# A Helical Minibinder for a DUF2007 Protein

The starting design was a 92-residue minibinder that set its first and third helices against a largely helical surface of its target, a DUF2007 domain-containing protein from Flavobacteriaceae. Every structure and binding effect described here was predicted by computation rather than measured.

Target sequence: MTEEYTKVFTESTIIVKRLHTILKEAGVSSRLSDRVESARLGGFGVPPNSVELFVLNEDIKKAQPIIDSFKEKINS

Starting binder sequence: SMKEKAAEKISKEILEAIDDIYLIAKKYKSADVVLRKSDEFIAKKLAEIDEEGFDEETEEELLELLRLIKALAIKVAARVRRRNRAAARRNN

Predicted structure:
């Protein structure tokens, strides 16, 4: 059995960290990409909105309403 | 440990302030208010961090979160200014 993740959100580090915490409180496991860390170590500039958040495919149904609500909060 | 729990509490409060930054922006529609209230929050957390006496690694992690909060506040304030200018051009 292969565990698969889906990218569900991309934003700045602090915003992704906040959403990760919200999902964790709701019982949804998520993982932040190390893409920013890899680019920093390799000497490349990375856009401010390049941190990616991944959720297990099996958790997407639970996660999506939370993510959508969060997107509305941070948009105006 | 007690210091680990204190660091987690401060970290959680810093991340929760993100919600407040967006709420303040929507409520006041003023870049100056966003920046001022964010600076007040940051100053309060800096004092709390200093008072706890965390080790260097923990302190740096918390300070980095506060730097990111400042950067976010600047970004949100700039967005408020752009939206206010756009609204003024429409001659509402």
């Amino acid at each position: 059995m292969t565990e698969e993740y889906t990218k569900v959100f991309t934003e700045s580090t602090i915003i992704v960290k906040r959403l990760h915490t919200i999902l964790k409180e709701a019982g949804v496991s998520s993982r932040l990409s190390d893409r920013v860390e890899s680019a920093r170590l390799g000497g490349f500039g990375v856009p401010p909105n390049s941190v990616e958040l991944f959720v297990l495919n099996e958790d997407i149904k639970k996660a999506q309403p939370i993510i959508d609500s969060f997107k509305e909060k941070i948009n105006s | 440990s007690m210091k680990e729990k204190a660091a987690e509490k401060i970290s959680k409060e810093i991340l929760e302030a993100i919600d407040d930054i967006y709420l303040i922006a929507k409520k006041y529609k003023s870049a100056d208010v966003v920046l001022r209230k964010s600076d007040e929050f940051i100053a309060k957390k800096l004092a709390e961090i200093d008072e706890e006496g965390f080790d260097e690694e923990t302190e740096e992690e918390l300070l980095e979160l506060l730097r990111l909060i400042k950067a976010l506040a600047i970004k949100v304030a700039a967005r408020v200014r752009r939206r206010n200018r756009a609204a003024a051009r429409r001659n509402n």

Binder residues Leu15, Ile18 and Leu68 gathered around target Ile14, while binder Leu72 lay against target Ile15 and binder Tyr22 against target Ile74. Polar contacts surrounded this hydrophobic patch. On the binder's first helix, Lys12 paired with target Glu25, Glu16 sat near that same negative charge, Asp19 formed salt bridges with target Arg18 and Lys73, and Lys26 hydrogen-bonded to the target backbone at Lys73. On its third helix, Arg79 and Arg83 hydrogen-bonded to the end of the target chain around Ser76.

Each round made its replacements in the working design, meaning the best binder up to that point.

## 1. Positions 22 and 83

Put simply, changing tyrosine 22 to tryptophan and arginine 83 to histidine made the predicted binding far weaker. Tyr22 had rested on target Ile74, and Arg83 had hydrogen-bonded to target Ser76. The variant could not be placed reliably on the target. A bulkier ring and a shorter hydrogen-bond donor were both plausible liabilities, but this round could not separate them.

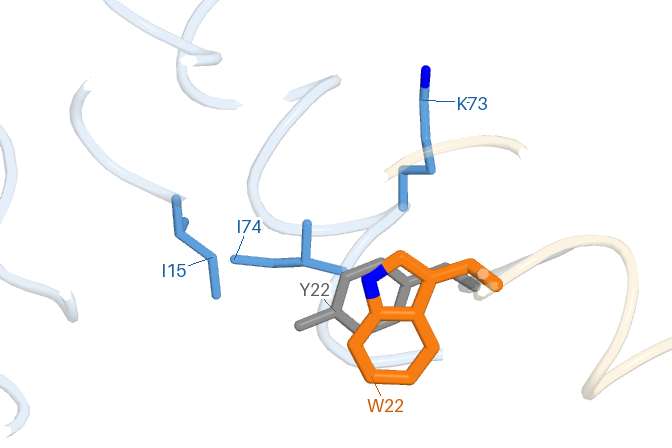
Tyrosine 22 to tryptophan, with the old side chain in gray, the new one in orange, and target Ile15, Lys73 and Ile74 in blue. In every panel, a dashed line is a polar contact in that particular model; some don't hold up in repeat predictions, and the text doesn't count them.

## 2. Position 23

For leucine 23 to aspartate, the computed binding outlook was positive. The leucine, on the first helix, had made no lasting contact with the target, whereas the aspartate formed a salt bridge with target Lys73. Binder Asp19 gave up its own bridge to that lysine, and binder Lys26 no longer leaned on target Ser76. The gain may have come from giving target Arg18 and Lys73 each an acidic partner of its own. Asp23 entered the working design.

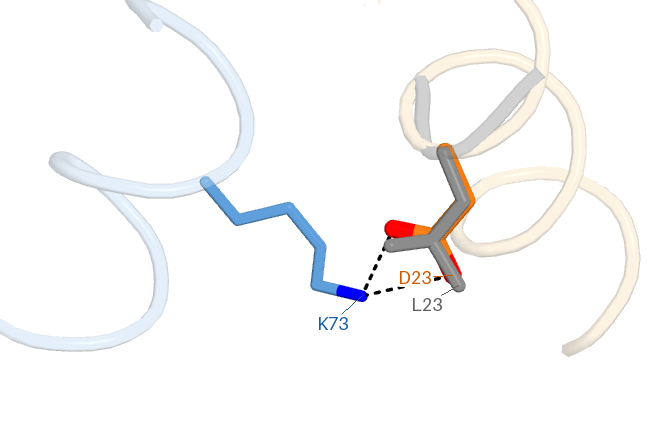
Leucine 23 to aspartate, shown with target Lys73.

## 3. Position 72

When leucine 72 to phenylalanine was introduced, the prediction was much looser binding. From the third helix of the working design, Leu72 had touched both target Ile14 and Ile15, but the ring kept only Ile15. Binder Tyr22 lost its contact with target Ile15, while binder Ile18 and Leu65 gained contacts with target Ile15 and Lys17, respectively. The larger, flatter side chain probably disturbed a closely fitted cluster, and leucine stayed.

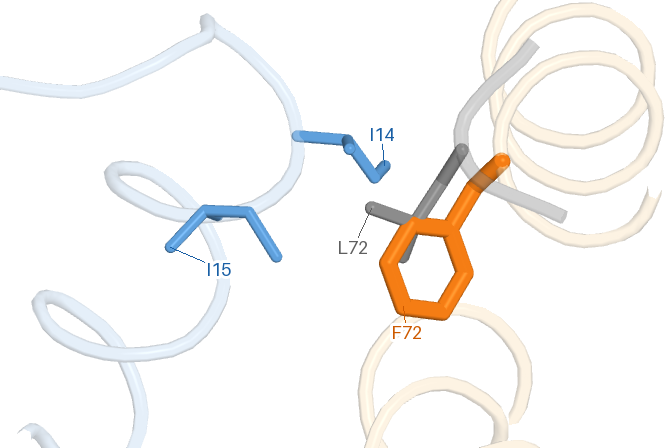
Leucine 72 to phenylalanine, beside target Ile14 and Ile15.

## 4. Position 79

With arginine 79 changed to leucine, the modelled binder appeared to hold the target far less tightly. Arg79 had donated hydrogen bonds to the target backbone at Ile74 and Ser76, and no dependable bound arrangement emerged for the variant. A purely hydrocarbon side chain may have been a poor neighbour for those polar backbone groups.

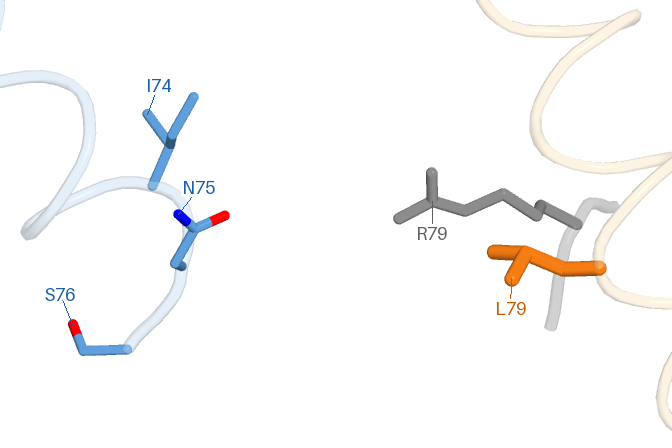
Arginine 79 to leucine, near target Ile74, Asn75 and Ser76.

## 5. Position 15

What changing leucine 15 to lysine did to predicted binding was weaken it severely. Leu15 had reached from the first helix to cover target Ile14. The variant's position on the target was too uncertain for new contacts to be assigned. A likely cause was the cost of drawing a charged group out of water and into a hydrophobic contact.

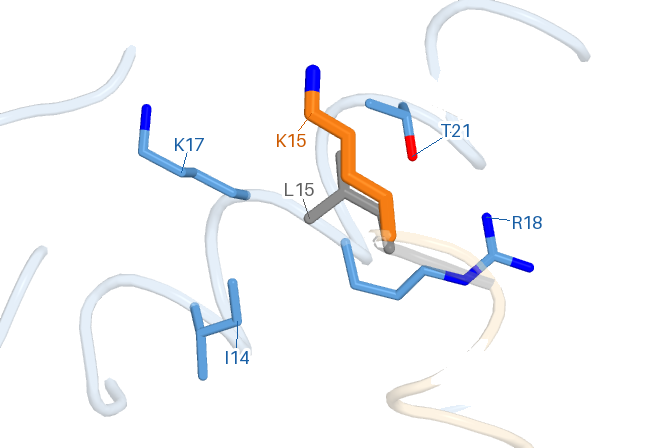
Leucine 15 to lysine, laid onto the earlier design's pose, with target Ile14, Lys17, Arg18 and Thr21.

## 6. Position 79

In plain terms, changing arginine 79 to glutamate was predicted to make the binder stick less tightly. The hydrogen bonds to the target backbone at Ile74 and Ser76 disappeared, and the glutamate found no consistent partner. A carboxylate cannot donate hydrogen bonds to carbonyl oxygens, and its charge may have been unwelcome near the target's carboxyl end.

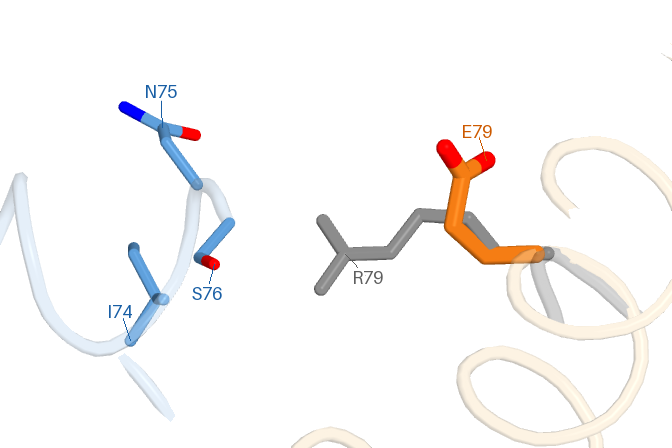
Arginine 79 to glutamate, near target Ile74, Asn75 and Ser76.

## 7. Positions 19 and 75

For aspartate 19 to tyrosine together with lysine 75 to tyrosine, the predicted outlook was strongly negative. Asp19 had paired with target Arg18, and Lys75, on the binder's third helix, with target Glu11. The variant yielded no trustworthy complex. Exchanging complementary charges for bulky neutral rings probably explained the loss, although the share of each replacement remained unknown.

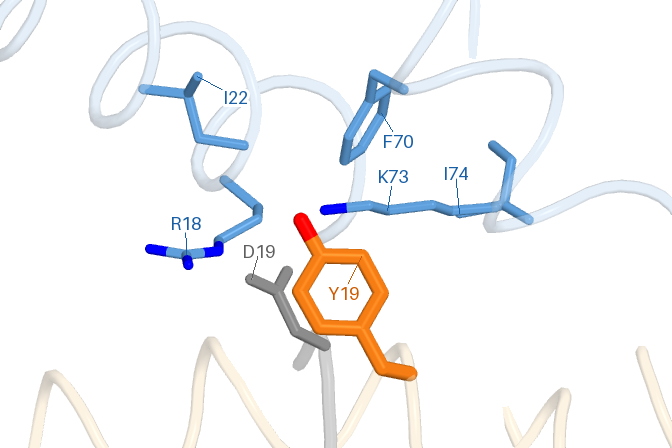
Aspartate 19 to tyrosine, among target Arg18, Ile22, Phe70, Lys73 and Ile74.

## 8. Position 16

Introducing glutamate 16 to glutamine led to looser computed binding. Glu16 had sat close to the like charge of target Glu25, while the neutral glutamine only grazed target Arg18. Removing an apparent repulsion would ordinarily be expected to help, so the contacts did not explain this result. The working design kept its glutamate.

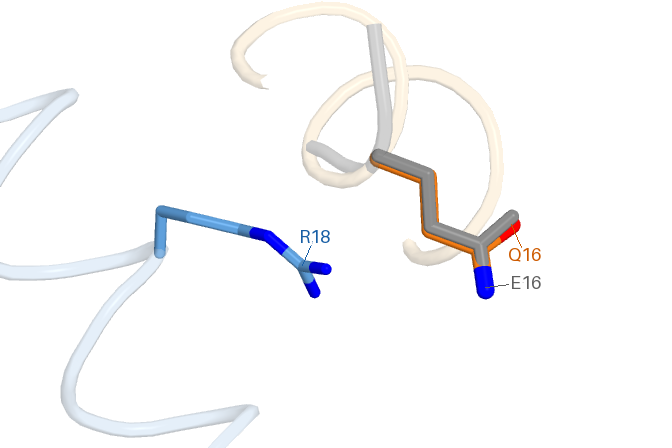
Glutamate 16 to glutamine, shown with target Arg18.

## 9. Position 22

With tyrosine 22 changed to aspartate, the binder was predicted to bind far less tightly. The tyrosine ring had spanned target Ile15 and Ile74, and without it the binder settled into no convincing position. A short, charged side chain presumably could neither cover those isoleucines nor stay well hydrated beside them.

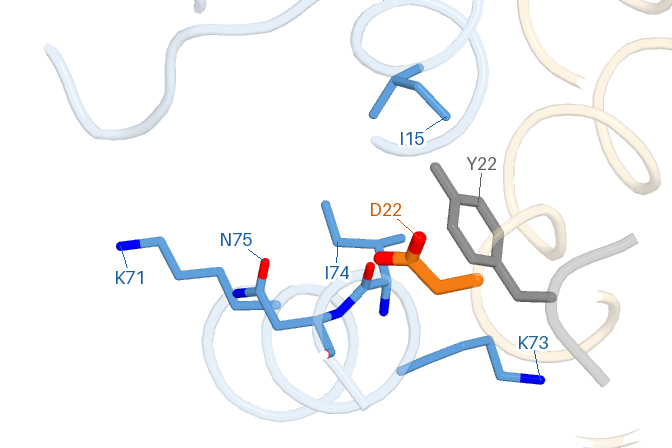
Tyrosine 22 to aspartate, laid onto the earlier design's pose, with target Ile15, Lys71, Lys73, Ile74 and Asn75.

## 10. Positions 19 and 79

The joint effect of aspartate 19 to glycine and arginine 79 to glutamine was to weaken predicted binding greatly. The original side chains had supplied a salt bridge to target Arg18 and hydrogen bonds to the target backbone at Ile74 and Ser76. How the variant would sit was unresolved. Glycine removed a charge and may also have loosened the first helix, but neither replacement was tested alone.

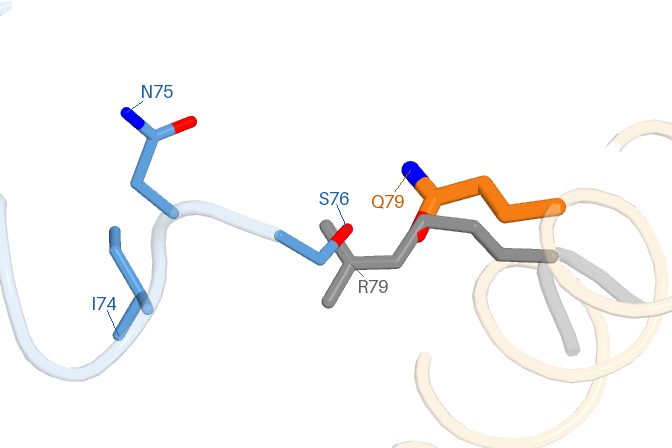
Arginine 79 to glutamine, near target Ile74, Asn75 and Ser76.

## 11. Positions 12 and 75

Simply stated, changing lysine 12 to leucine and lysine 75 to arginine made the modelled binder stick more tightly. Binder position 12 exchanged a salt bridge with target Glu25 for packing against target Thr21. Position 75 exchanged a salt bridge with target Glu11 for a hydrogen bond to target Ser12. Exposed salt bridges often contribute little because water competes for both partners, which may have made these trades worthwhile. Neither replacement could be credited separately, and both joined Asp23 in the working design.

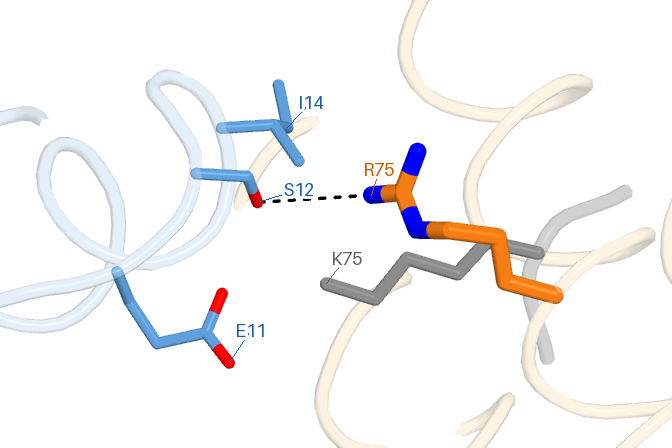
Lysine 75 to arginine, beside target Glu11, Ser12 and Ile14.

## 12. Position 22

For tyrosine 22 to tryptophan on its own, the computed outlook was sharply negative. Like the tyrosine, the tryptophan lay against target Ile15 and Ile74. Elsewhere, binder Leu15 lost touch with target Lys17, while binder Glu16, Arg75 and Arg79 gained contacts with target Arg18, Glu11 and Asn75, respectively. These shifts did not readily explain so large a loss, though the bigger ring may have strained the fit. The result suggested that tryptophan alone could have accounted for round 1.

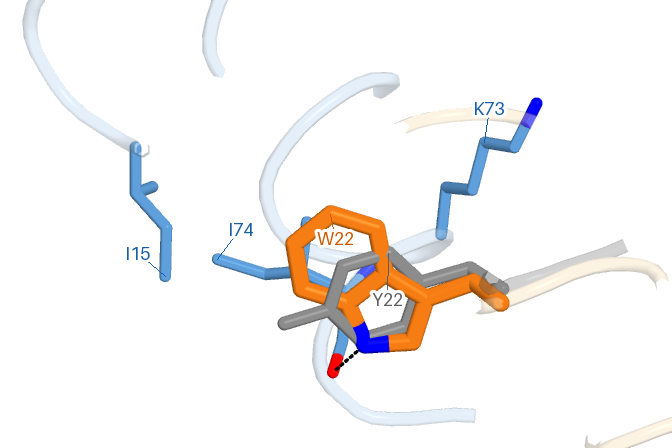
Tyrosine 22 to tryptophan, beside target Ile15, Lys73 and Ile74.

## 13. Positions 22 and 23

When tyrosine 22 to phenylalanine and aspartate 23 to glutamate were introduced together, predicted binding held about steady. Phe22 preserved the packing against target Ile15 and Ile74, suggesting that the ring mattered more than its hydroxyl. Glu23 lost the salt bridge to target Lys73, but binder Asp19 took it up, perhaps in compensation. Binder Arg75 also gained a bridge to target Glu11, and binder Arg79 lost its backbone bond to target Ser76. The pair was not carried forward.

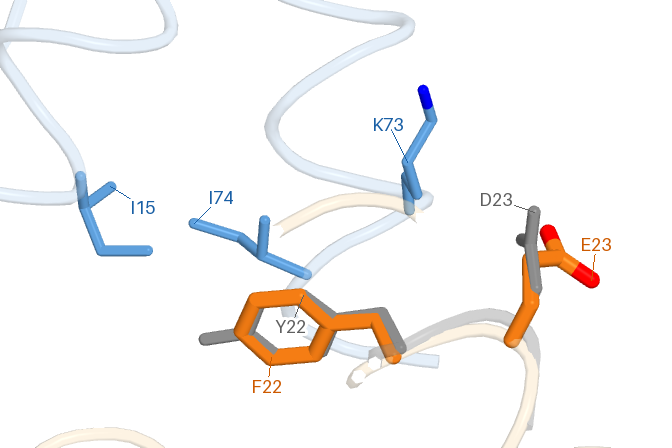
Tyrosine 22 to phenylalanine and aspartate 23 to glutamate, with target Ile15, Lys73 and Ile74.

## 14. Position 19

With aspartate 19 changed to glutamate, the binder appeared in the prediction to bind less tightly. The glutamate kept both the salt bridge to target Arg18 and the contact with target Lys73, and it added packing against that arginine. Binder Ile18 also reached target Ile15. Nothing in these contacts accounted for the decline, although a longer, more flexible side chain may have cost more to hold in place.

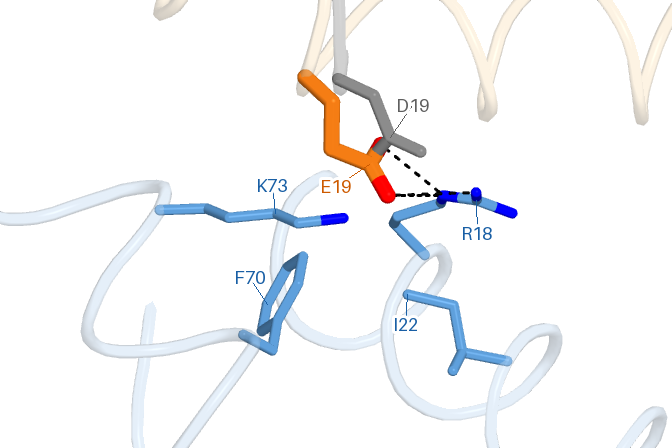
Aspartate 19 to glutamate, among target Arg18, Ile22, Phe70 and Lys73.

## 15. Position 79

What changing arginine 79 to asparagine did to computed binding was leave it much as it was. The arginine had bonded to the target backbone at Ile74 and Ser76 and rested against target Asn75. The asparagine made no persistent contact, while binder Arg75 gained a salt bridge with target Glu11. The bonds from position 79 therefore seemed dispensable in this working design. The earlier losses with leucine and glutamate may have reflected the incoming side chains, or a less forgiving interface before round 11. Arginine was retained.

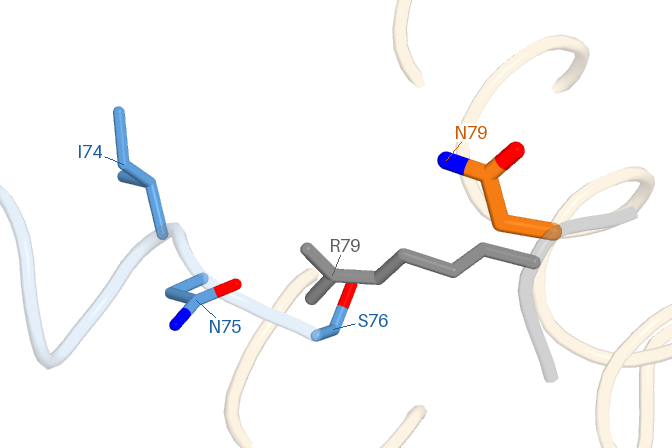
Arginine 79 to asparagine, near target Ile74, Asn75 and Ser76.

## 16. Position 15

Put simply, changing leucine 15 to glutamate left the binder with a far weaker predicted grip. The leucine had lain against target Ile14 and Lys17. The glutamate instead formed a salt bridge with target Arg18 and a hydrogen bond with target Thr21, and binder Arg75 paired with target Glu11. These polar gains apparently could not repay the lost hydrophobic packing. Charges of both signs had now fared badly at this position.

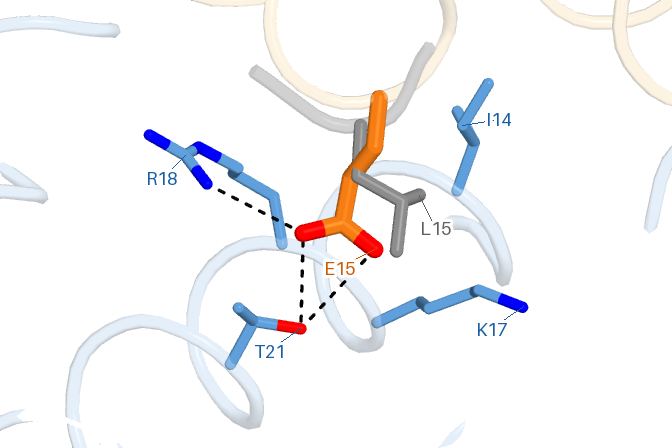
Leucine 15 to glutamate, among target Ile14, Lys17, Arg18 and Thr21.

## 17. Position 68

For leucine 68 to asparagine, the predicted binding outlook was roughly neutral. Both side chains touched target Ile14 from the third helix. Tolerance of a polar amide suggested that this position lay toward the rim of the hydrophobic patch, where water could still reach it. The working design kept leucine.

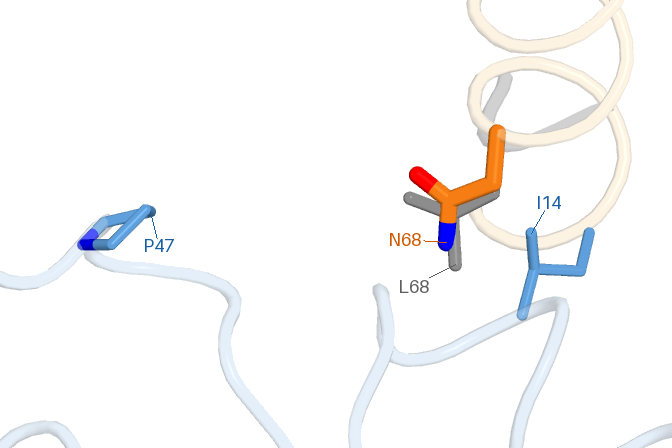
Leucine 68 to asparagine, shown with target Ile14 and Pro47.

## 18. Position 18

On introducing isoleucine 18 to valine, the computed result was tighter binding. Although smaller by a methylene group, the valine maintained the first helix's packing against target Ile14 and Arg18, and binder Leu68 gained a contact with target Thr13. The reduced bulk may have let the two surfaces settle together more comfortably. Val18 was taken into the working design.

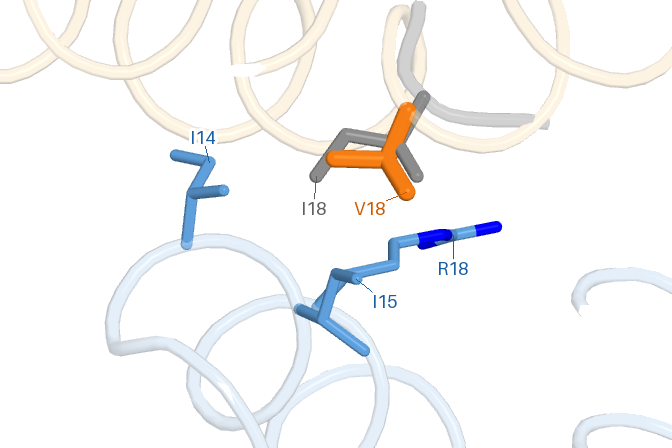
Isoleucine 18 to valine, beside target Ile14, Ile15 and Arg18.

## 19. Position 16

With glutamate 16 changed to leucine, the binder was expected to bind about as tightly as before. The negative charge near target Glu25 was gone, the leucine only brushed target Arg18, and binder Asp19 regained a salt bridge with target Lys73. As in round 8, removing the like charge brought no benefit, and the contacts did not reveal why leucine was tolerated when glutamine had not been. The replacement was not adopted.

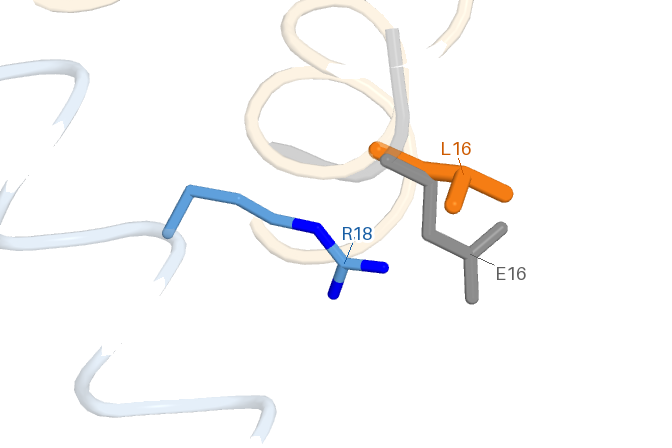
Glutamate 16 to leucine, shown with target Arg18.

## The final design

The best design overall came from round 18 and differed from the start by Leu12, Val18, Asp23 and Arg75. Its predicted binding was far better than that of the starting design, and its interface was modelled with confidence.

Final binder sequence: SMKEKAAEKISLEILEAVDDIYDIAKKYKSADVVLRKSDEFIAKKLAEIDEEGFDEETEEELLELLRLIKALAIRVAARVRRRNRAAARRNN

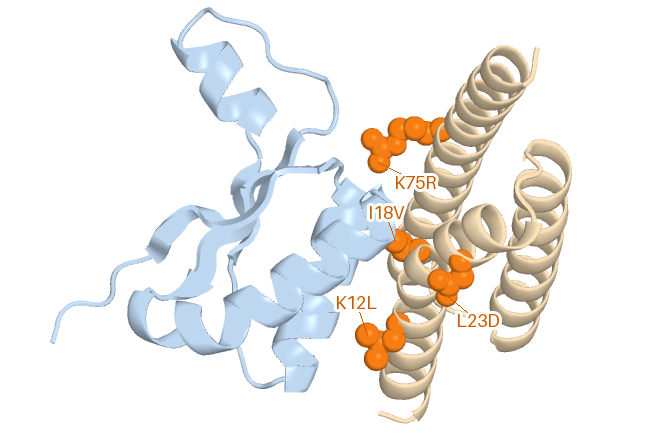
The whole final complex, with the target in pale blue, the binder in pale orange, and the side chains that differ from the start as orange spheres.

## What the target wanted from a binder

The predictions favored a closely sized hydrophobic surface over target Ile14, Ile15 and Ile74. On the binder, this meant leucine at positions 15 and 72, a compact valine at 18, and a six-membered aromatic ring at 22, either tyrosine or probably phenylalanine. The changes to avoid were a charge at 15, aspartate or tryptophan at 22, and phenylalanine at 72. Position 68 was more permissive.

Around that centre, the predictions favored short acidic side chains at binder positions 19 and 23, facing target Arg18 and Lys73. They also favored, as a pair, binder Leu12 against target Thr21 and binder Arg75 beside target Glu11 and Ser12. Binder position 79, near the end of the target chain, accepted arginine or asparagine but fared poorly with leucine or glutamate, and nothing was gained by neutralizing binder Glu16. Across the series, suitable size and polarity were better guides to predicted binding than added contacts.